Q: A methionine on one strand of the target lies among several binder side chains, two of them aromatic. The target is a DUF3293 domain-containing protein from Ferrovibrio, and its partner is an 81-residue minibinder.

Target: MRGYRATTYAVTLPAKNHIDCEMLGLRLDENSPQADTFLKTVKAQSITCLNAWNPQSRVLNVTRNMAAHQRLRRDLAGYTALPHLGVPDRSTWRPEPGFAVLDLETEKAMALAQRHGQFGIVRYERGGIAELILTRLALK

Starting binder: SSKALNNYQYSEGLFIAIEDVLEFLEKEGAPKELIAKVKEHLKRVKKLLEENGKTEEQRRRFSKSTRNKAFKHYAAVMNLR

Structure prediction before any mutation:
Amino acid sequence: MRGYRATTYAVTLPAKNHIDCEMLGLRLDENSPQADTFLKTVKAQSITCLNAWNPQSRVLNVTRNMAAHQRLRRDLAGYTALPHLGVPDRSTWRPEPGFAVLDLETEKAMALAQRHGQFGIVRYERGGIAELILTRLALK
Amino acid sequence: SSKALNNYQYSEGLFIAIEDVLEFLEKEGAPKELIAKVKEHLKRVKKLLEENGKTEEQRRRFSKSTRNKAFKHYAAVMNLR
Repeated sequence: MRGYRATTYAVTLPAKNHIDCEMLGLRLDENSPQADTFLKTVKAQSITCLNAWNPQSRVLNVTRNMAAHQRLRRDLAGYTALPHLGVPDRSTWRPEPGFAVLDLETEKAMALAQRHGQFGIVRYERGGIAELILTRLALK
Repeated sequence: SSKALNNYQYSEGLFIAIEDVLEFLEKEGAPKELIAKVKEHLKRVKKLLEENGKTEEQRRRFSKSTRNKAFKHYAAVMNLR
């Protein structure tokens, strides 16, 4: 919970003109017309934001965090994964790179999050709101 | 009710994320060409921040378009390899 509500879950969307990109910013418990339009355009049903950064919210050095990030990238082979960045509202937190994955099944997303020591994922289904789904690690 | 960061603050976050990638690549001894590409993206985001955020008023007026240019650089860096 801790910092999840005070975070923007930014997703890099390719622009229609194929030259620029747009930022999609998801906030928990909010709808996103921008996300709905994008998902409709690409014929996908959901976006799931997850990362491997700072497992168990313990600050690791960049080398370890990037190595974990690259392992997660490999685990997502076969999915469309867009660059994602978790950007906390407070300047005392560092941004956390991750992936915004189209049509990733919730069960697989949770397994990946748990494997990478993450307390939760953020999932947006077309027509809905951005929701936090907590892992077993968060529920202790 | 949301207290999202403004466009300048998001762009600062993107700059920090690219710096982290560069640090990783340098420590791992990545090819010089890859390091140079990341350095160029970082330089361009730095320029966007400096040219469009010199004062507090400029930072408040930092545009979505300028932020999106920074996001394009971040996406390019994260998609390298």

What evidence is there for comparing candidates?

A: The structures and binding outcomes are all predictions, with no measured affinities behind them. Each candidate is built from and compared with the working design, the best so far.

Q: How does changing binder isoleucine 16 to arginine alter affinity?

A: It probably lowers it sharply. Arginine keeps isoleucine's contact with target Pro95 and adds hydrogen bonds to the target backbone at Ser91 and Trp93. However, binder Asn68 loses its hydrogen bond to target Met23, and binder Phe71 leaves target Ala10. Such losses may outweigh the gains, and the starting design stays.

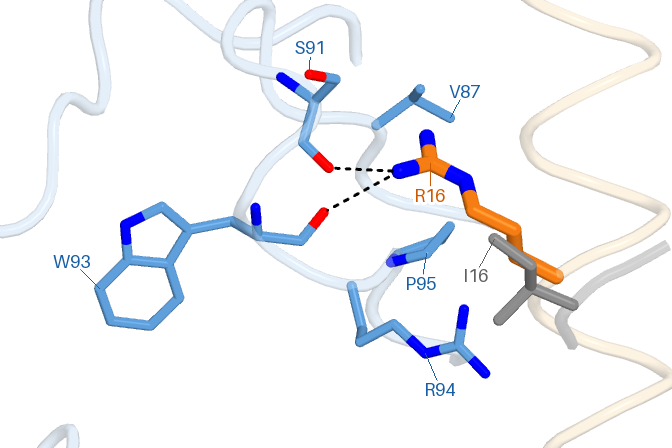
Isoleucine 16 to arginine, with the old side chain gray, the new one orange, and target residues including Ser91, Trp93 and Pro95 blue. Only one of the repeated predictions is pictured each time, with dashes for its possible hydrogen bonds; the description keeps to bonds found in a majority of the models.

Q: How do alanine 4 to tyrosine and methionine 78 to asparagine affect the favourability of binding?

A: It is predicted to go far down. Ala4 only grazes the target, whereas Met78 rests against target His69 and Pro83. A shorter, polar asparagine might give up that packing, but the candidate cannot be placed reliably, and neither change can be blamed alone.

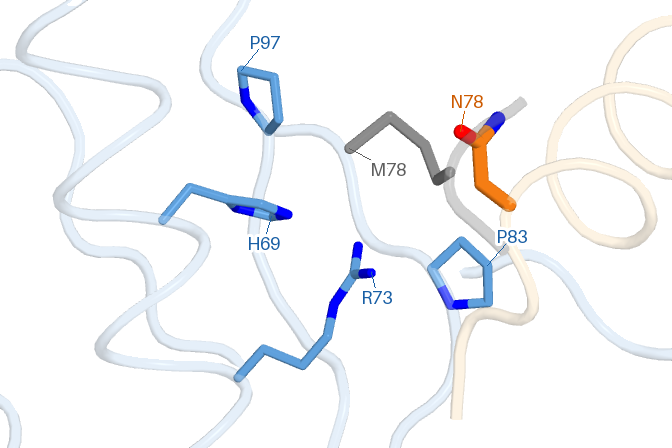
Methionine 78 to asparagine, overlaid on the earlier pose beside target His69, Arg73 and Pro83.

Q: With alanine 4 to arginine, is binding tightened or loosened?

A: Tightened considerably, by the look of the prediction, and this becomes the working design. Where alanine hardly reaches the target from its loop, arginine lies along target Arg27 and forms a salt bridge with target Glu30. Its reach and attraction to the glutamate seem to outweigh having two arginines close together.

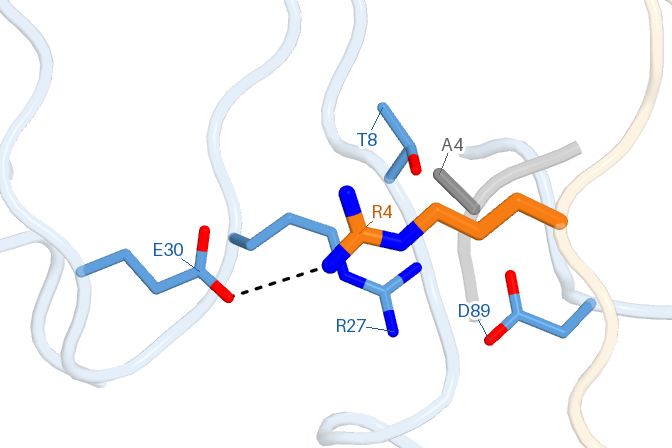
Alanine 4 to arginine beside target Arg27 and Glu30.

Q: Is serine 2 to leucine with phenylalanine 71 to arginine worth pursuing?

A: No, it is expected to bind much worse. Phe71, on helix 4, covers target Ala10, Thr12 and Met23. The candidate sits differently, with Arg71 only brushing target Pro88, while position 2 stays peripheral. Charge may suit that largely nonpolar patch poorly, though the two changes are not separated.

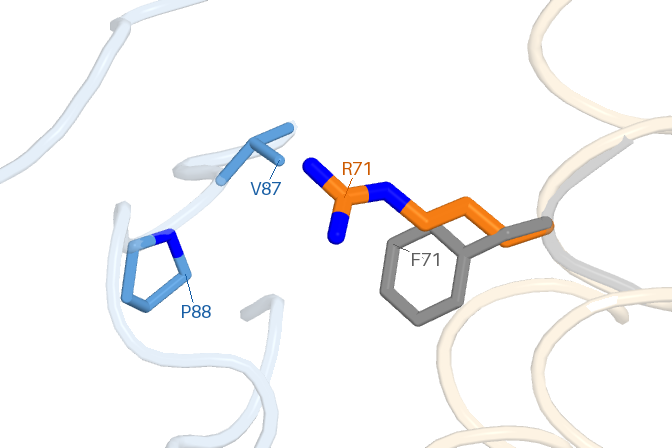
Phenylalanine 71 to arginine near target Val87 and Pro88, with the old binder overlaid on the new pose.

Q: Would aspartate 20 to leucine with arginine 67 to phenylalanine be a step backward?

A: Yes, predicted binding worsens greatly. Binder Asp20 touches target Val62 and pairs with target Arg94, while binder Arg67 leans on target Met23. Leucine cannot form that salt bridge, which may matter, but no dependable arrangement emerges to show the new contacts.

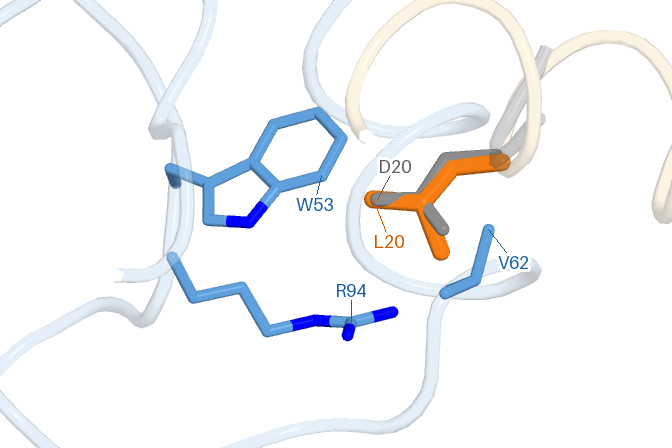
Aspartate 20 to leucine, overlaid on the earlier pose beside target Trp53, Val62 and Arg94.

Q: Is arginine 4 to glutamate expected to keep, gain or lose binding?

A: It is likely to lose binding, so Arg4 stays. The packing against target Arg27 and the bridge to target Glu30 both disappear. Glutamate could in principle pair with Arg27, but it scarcely makes contact, perhaps because Glu30 repels it.

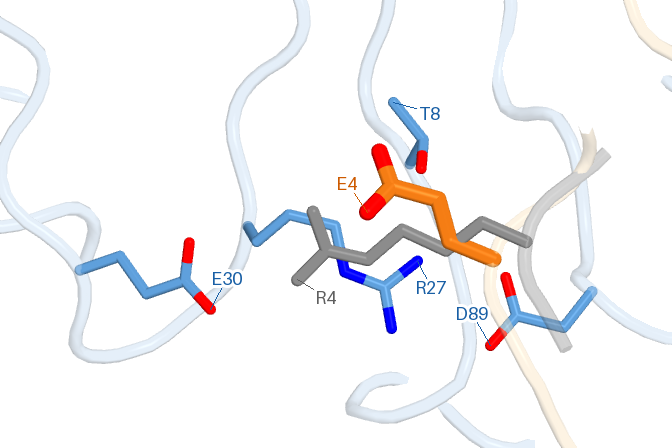
Arginine 4 to glutamate near target Arg27, Glu30 and Asp89.

Q: What do aspartate 20 to leucine and lysine 72 to glutamate do to affinity?

A: They probably lower it steeply. They remove the acid that pairs with target Arg94 and the lysine that hydrogen-bonds to the backbone of target Ile19. Neither replacement offers the same chemistry, but without a trustworthy structure their shares of the loss are unclear.

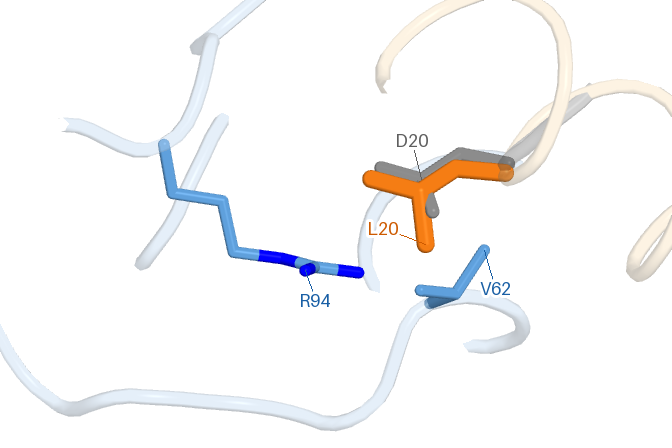
Aspartate 20 to leucine, laid onto the earlier pose near target Val62 and Arg94.

Q: Does binding become more or less favourable with phenylalanine 71 to arginine and lysine 72 to glutamate?

A: Far less favourable, according to the prediction. The original neighbours together cover target Ala10, Thr12, Ile19, Cys21 and Met23. Losing an aromatic ring and a hydrogen-bond donor at once may unseat helix 4, although the candidate's placement is too uncertain to tell.

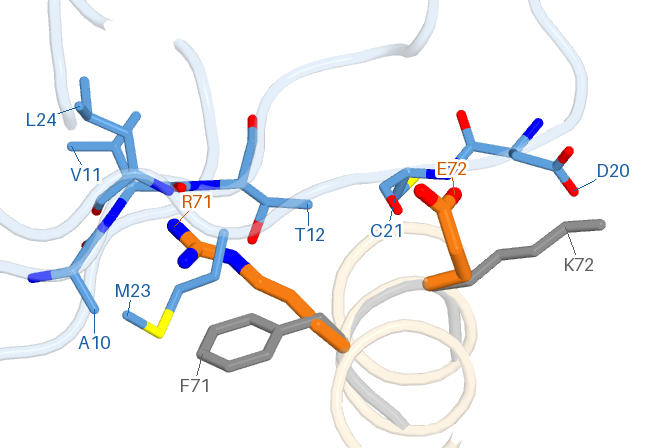
Phenylalanine 71 to arginine and lysine 72 to glutamate, overlaid on the earlier pose near target Ala10, Thr12, Cys21 and Met23.

Q: Does leucine 14 to valine tighten or loosen binding?

A: It loosens it in the model. Leu14, on helix 1, only skims target Leu85, and valine skims target Pro95 with the binder repositioned. Such faint contacts do not explain the decline.

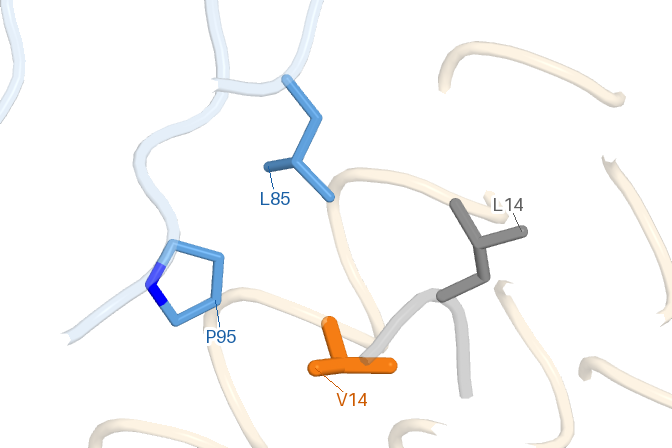
Leucine 14 to valine with target Leu85 and Pro95.

Q: Is there reason to pursue aspartate 20 to glutamate with arginine 67 to leucine?

A: No, predicted binding is much weaker. Glutamate keeps the bridge to target Arg94 but leaves target Val62, and leucine still meets target Met23. Binder Met78 also slips off target Pro83, while a few contacts form elsewhere. These modest shifts do not readily account for so large a drop.

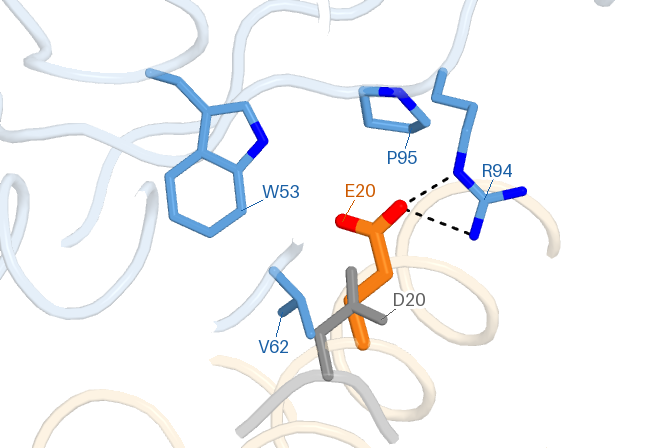
Aspartate 20 to glutamate beside target Val62 and Arg94.

Q: Would serine 2 to histidine with leucine 5 to methionine set the binder back?

A: No, the prediction is more like standing still, and neither change is kept. Leu5 lies against target Val87 and Trp93, whereas methionine meets target Val59, Arg94 and Pro95 in a different binding arrangement. Position 2 remains marginal. One set of loop contacts may substitute for the other.

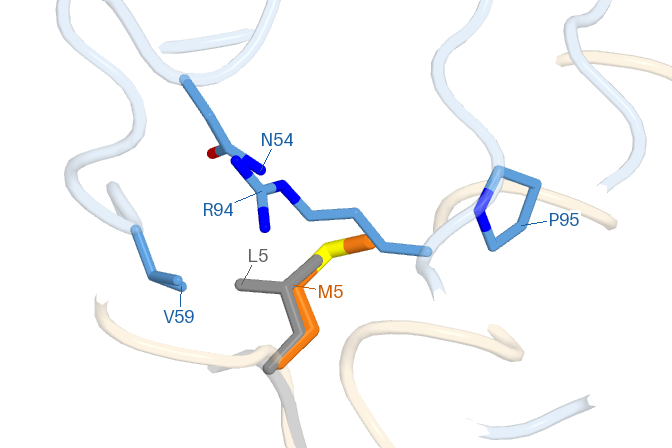
Leucine 5 to methionine near target Val59, Arg94 and Pro95, with the old binder overlaid on the new pose.

Q: Should I expect phenylalanine 24 to proline with methionine 78 to glutamine to keep, gain or lose binding?

A: They are likely to lose a great deal. Phe24 rests on target Thr63 and Met66, and Met78 on target His69, Pro83 and Pro97. Proline may disrupt helix 1, and glutamine is more polar than methionine, but there is no reliable complex to distinguish these explanations.

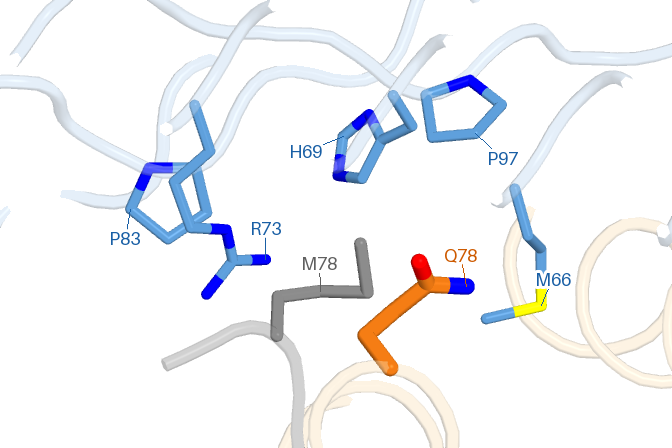
Methionine 78 to glutamine with target His69, Arg73, Pro83 and Pro97.

Q: How does tyrosine 10 to leucine change affinity?

A: It probably lowers it. Leucine keeps tyrosine's contacts with target Met23 and Val87 and adds target Thr8, but binder Met78 loses target Pro83 and Pro97. The cost may lie in how the rest of the binder settles.

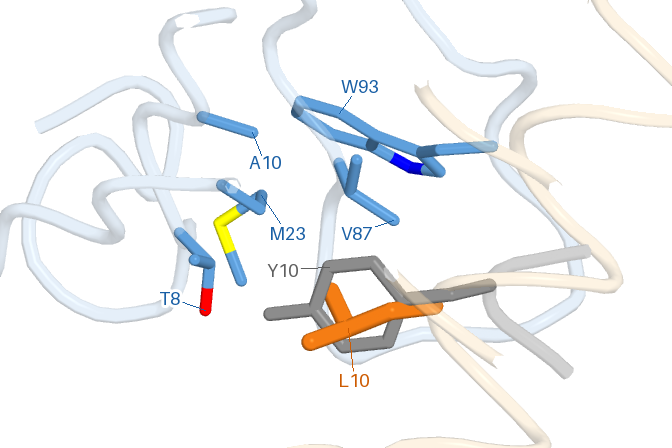
Tyrosine 10 to leucine among target Thr8, Met23 and Val87.

Q: What happens to the favourability of binding with leucine 5 to phenylalanine and lysine 27 to alanine?

A: It is computed to fall a long way. Phenylalanine retains leucine's contact with target Val87 but not with target Trp93, while position 27 hardly meets target Thr63 either way. The rigid ring may fit poorly, though an effect of removing the lysine cannot be excluded.

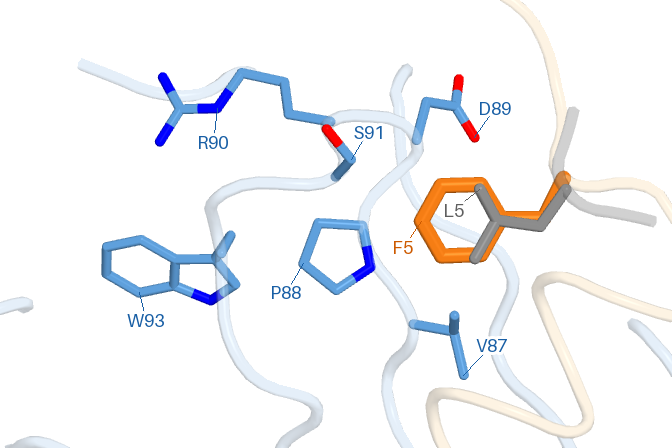
Leucine 5 to phenylalanine near target Val87 and Trp93.

Q: With leucine 14 to valine and arginine 81 to valine, is binding tighter or looser?

A: Much tighter, as modelled, and both changes join Arg4 in the working design. The binder's terminal Arg81 sits near target Arg73, a like charge. Valine removes that likely repulsion, nestles against target Met66 and hydrogen-bonds through its backbone to target Gln70. Position 14 still only skims target Leu85. Since Val14 alone is unfavourable, the gain appears to come from Val81.

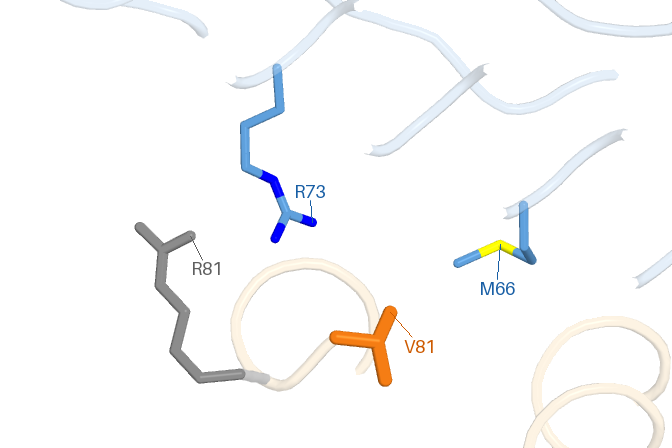
Arginine 81 to valine near target Met66 and Arg73, with the old binder overlaid on the new pose.

Q: Is lysine 72 to methionine worth taking further?

A: No, it is predicted to bind far worse. Methionine preserves the contact with target Cys21 but loses the hydrogen bond to the backbone of target Ile19. This suggests that lysine's charged tip supplies something a nonpolar chain of similar length cannot.

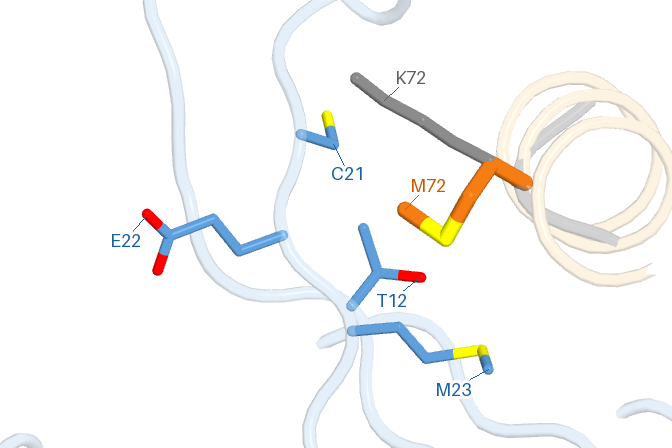
Lysine 72 to methionine near target Cys21 and Glu22, with the old binder overlaid on the new pose.

Q: Would arginine 4 to lysine with tyrosine 10 to leucine be a step backward?

A: No, predicted binding roughly holds its ground, and the working design stays. Lys4 still lies along target Arg27 without bridging to target Glu30. Leu10 keeps tyrosine's packing but lacks its hydrogen bond to target Thr8. Binder Lys72 trades its bond to target Ile19 for a salt bridge with target Asp20, which may help compensate.

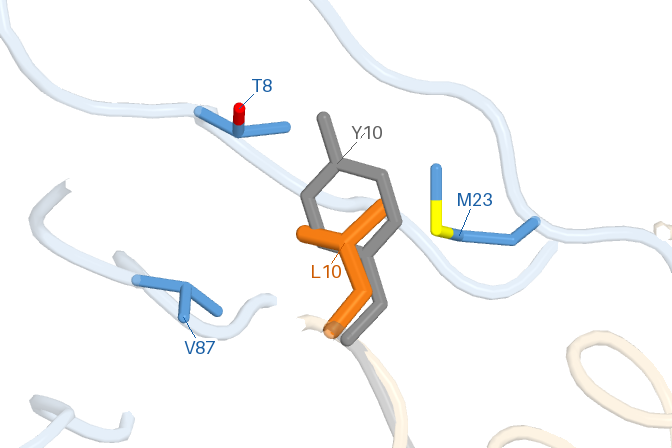
Tyrosine 10 to leucine beside target Thr8, Met23 and Val87.

Q: Is binding kept, gained or lost with phenylalanine 24 to isoleucine and asparagine 68 to isoleucine?

A: Some is likely to be lost. Ile24 keeps target Met66 but exchanges target Val62 and Thr63 for Trp53. Ile68 still touches target Glu22, yet its side chain cannot hydrogen-bond to the backbone of target Met23. Binder Asp20 and Glu23 also leave target Val62. Either change could be responsible.

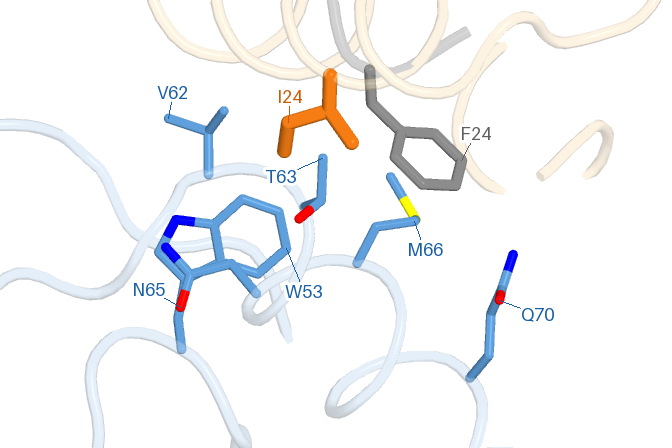
Phenylalanine 24 to isoleucine among target Trp53, Val62, Thr63 and Met66.

Q: Which design comes out best overall?

A: The one carrying alanine 4 to arginine, leucine 14 to valine and arginine 81 to valine. It is predicted to bind far better than the start, with a confidently modelled interface.

Final binder: SSKRLNNYQYSEGVFIAIEDVLEFLEKEGAPKELIAKVKEHLKRVKKLLEENGKTEEQRRRFSKSTRNKAFKHYAAVMNLV

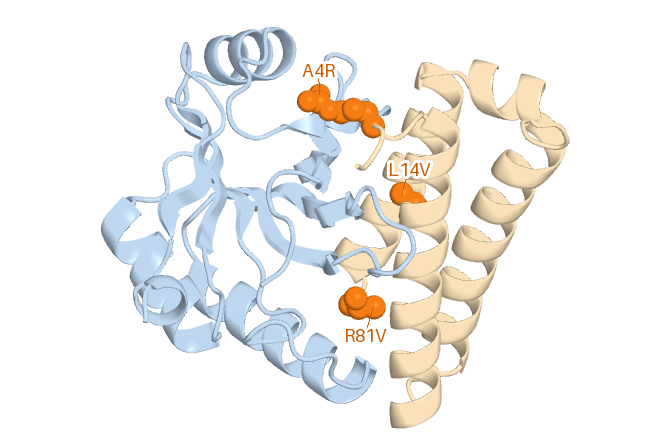
The final complex, with the target pale blue, the binder pale orange and side chains that differ from the start as orange spheres.

Q: What does this target want from a binder?

A: The predictions favour a long, positive side chain at binder position 4, beside target Arg27 and Glu30, and a small nonpolar one at 81, against target Met66. They also favour lysine at 72, able to make polar contacts with the target's Ile19 or Asp20.

The modelled packing rests on binder Leu5 and Tyr10 near target Val87, binder Phe71 on target Met23, binder Phe24 on target Met66 and binder Met78 on target His69. Binder Asp20 and Asn68 add a salt bridge and a hydrogen bond. Support for most of these comes from paired changes, so their individual importance is less certain.

The predictions argue against glutamate at 4, arginine at 16 or 81, and methionine at 72. More tentatively, they discourage replacing the nonpolar side chains at 71 and 78 with charged or polar ones.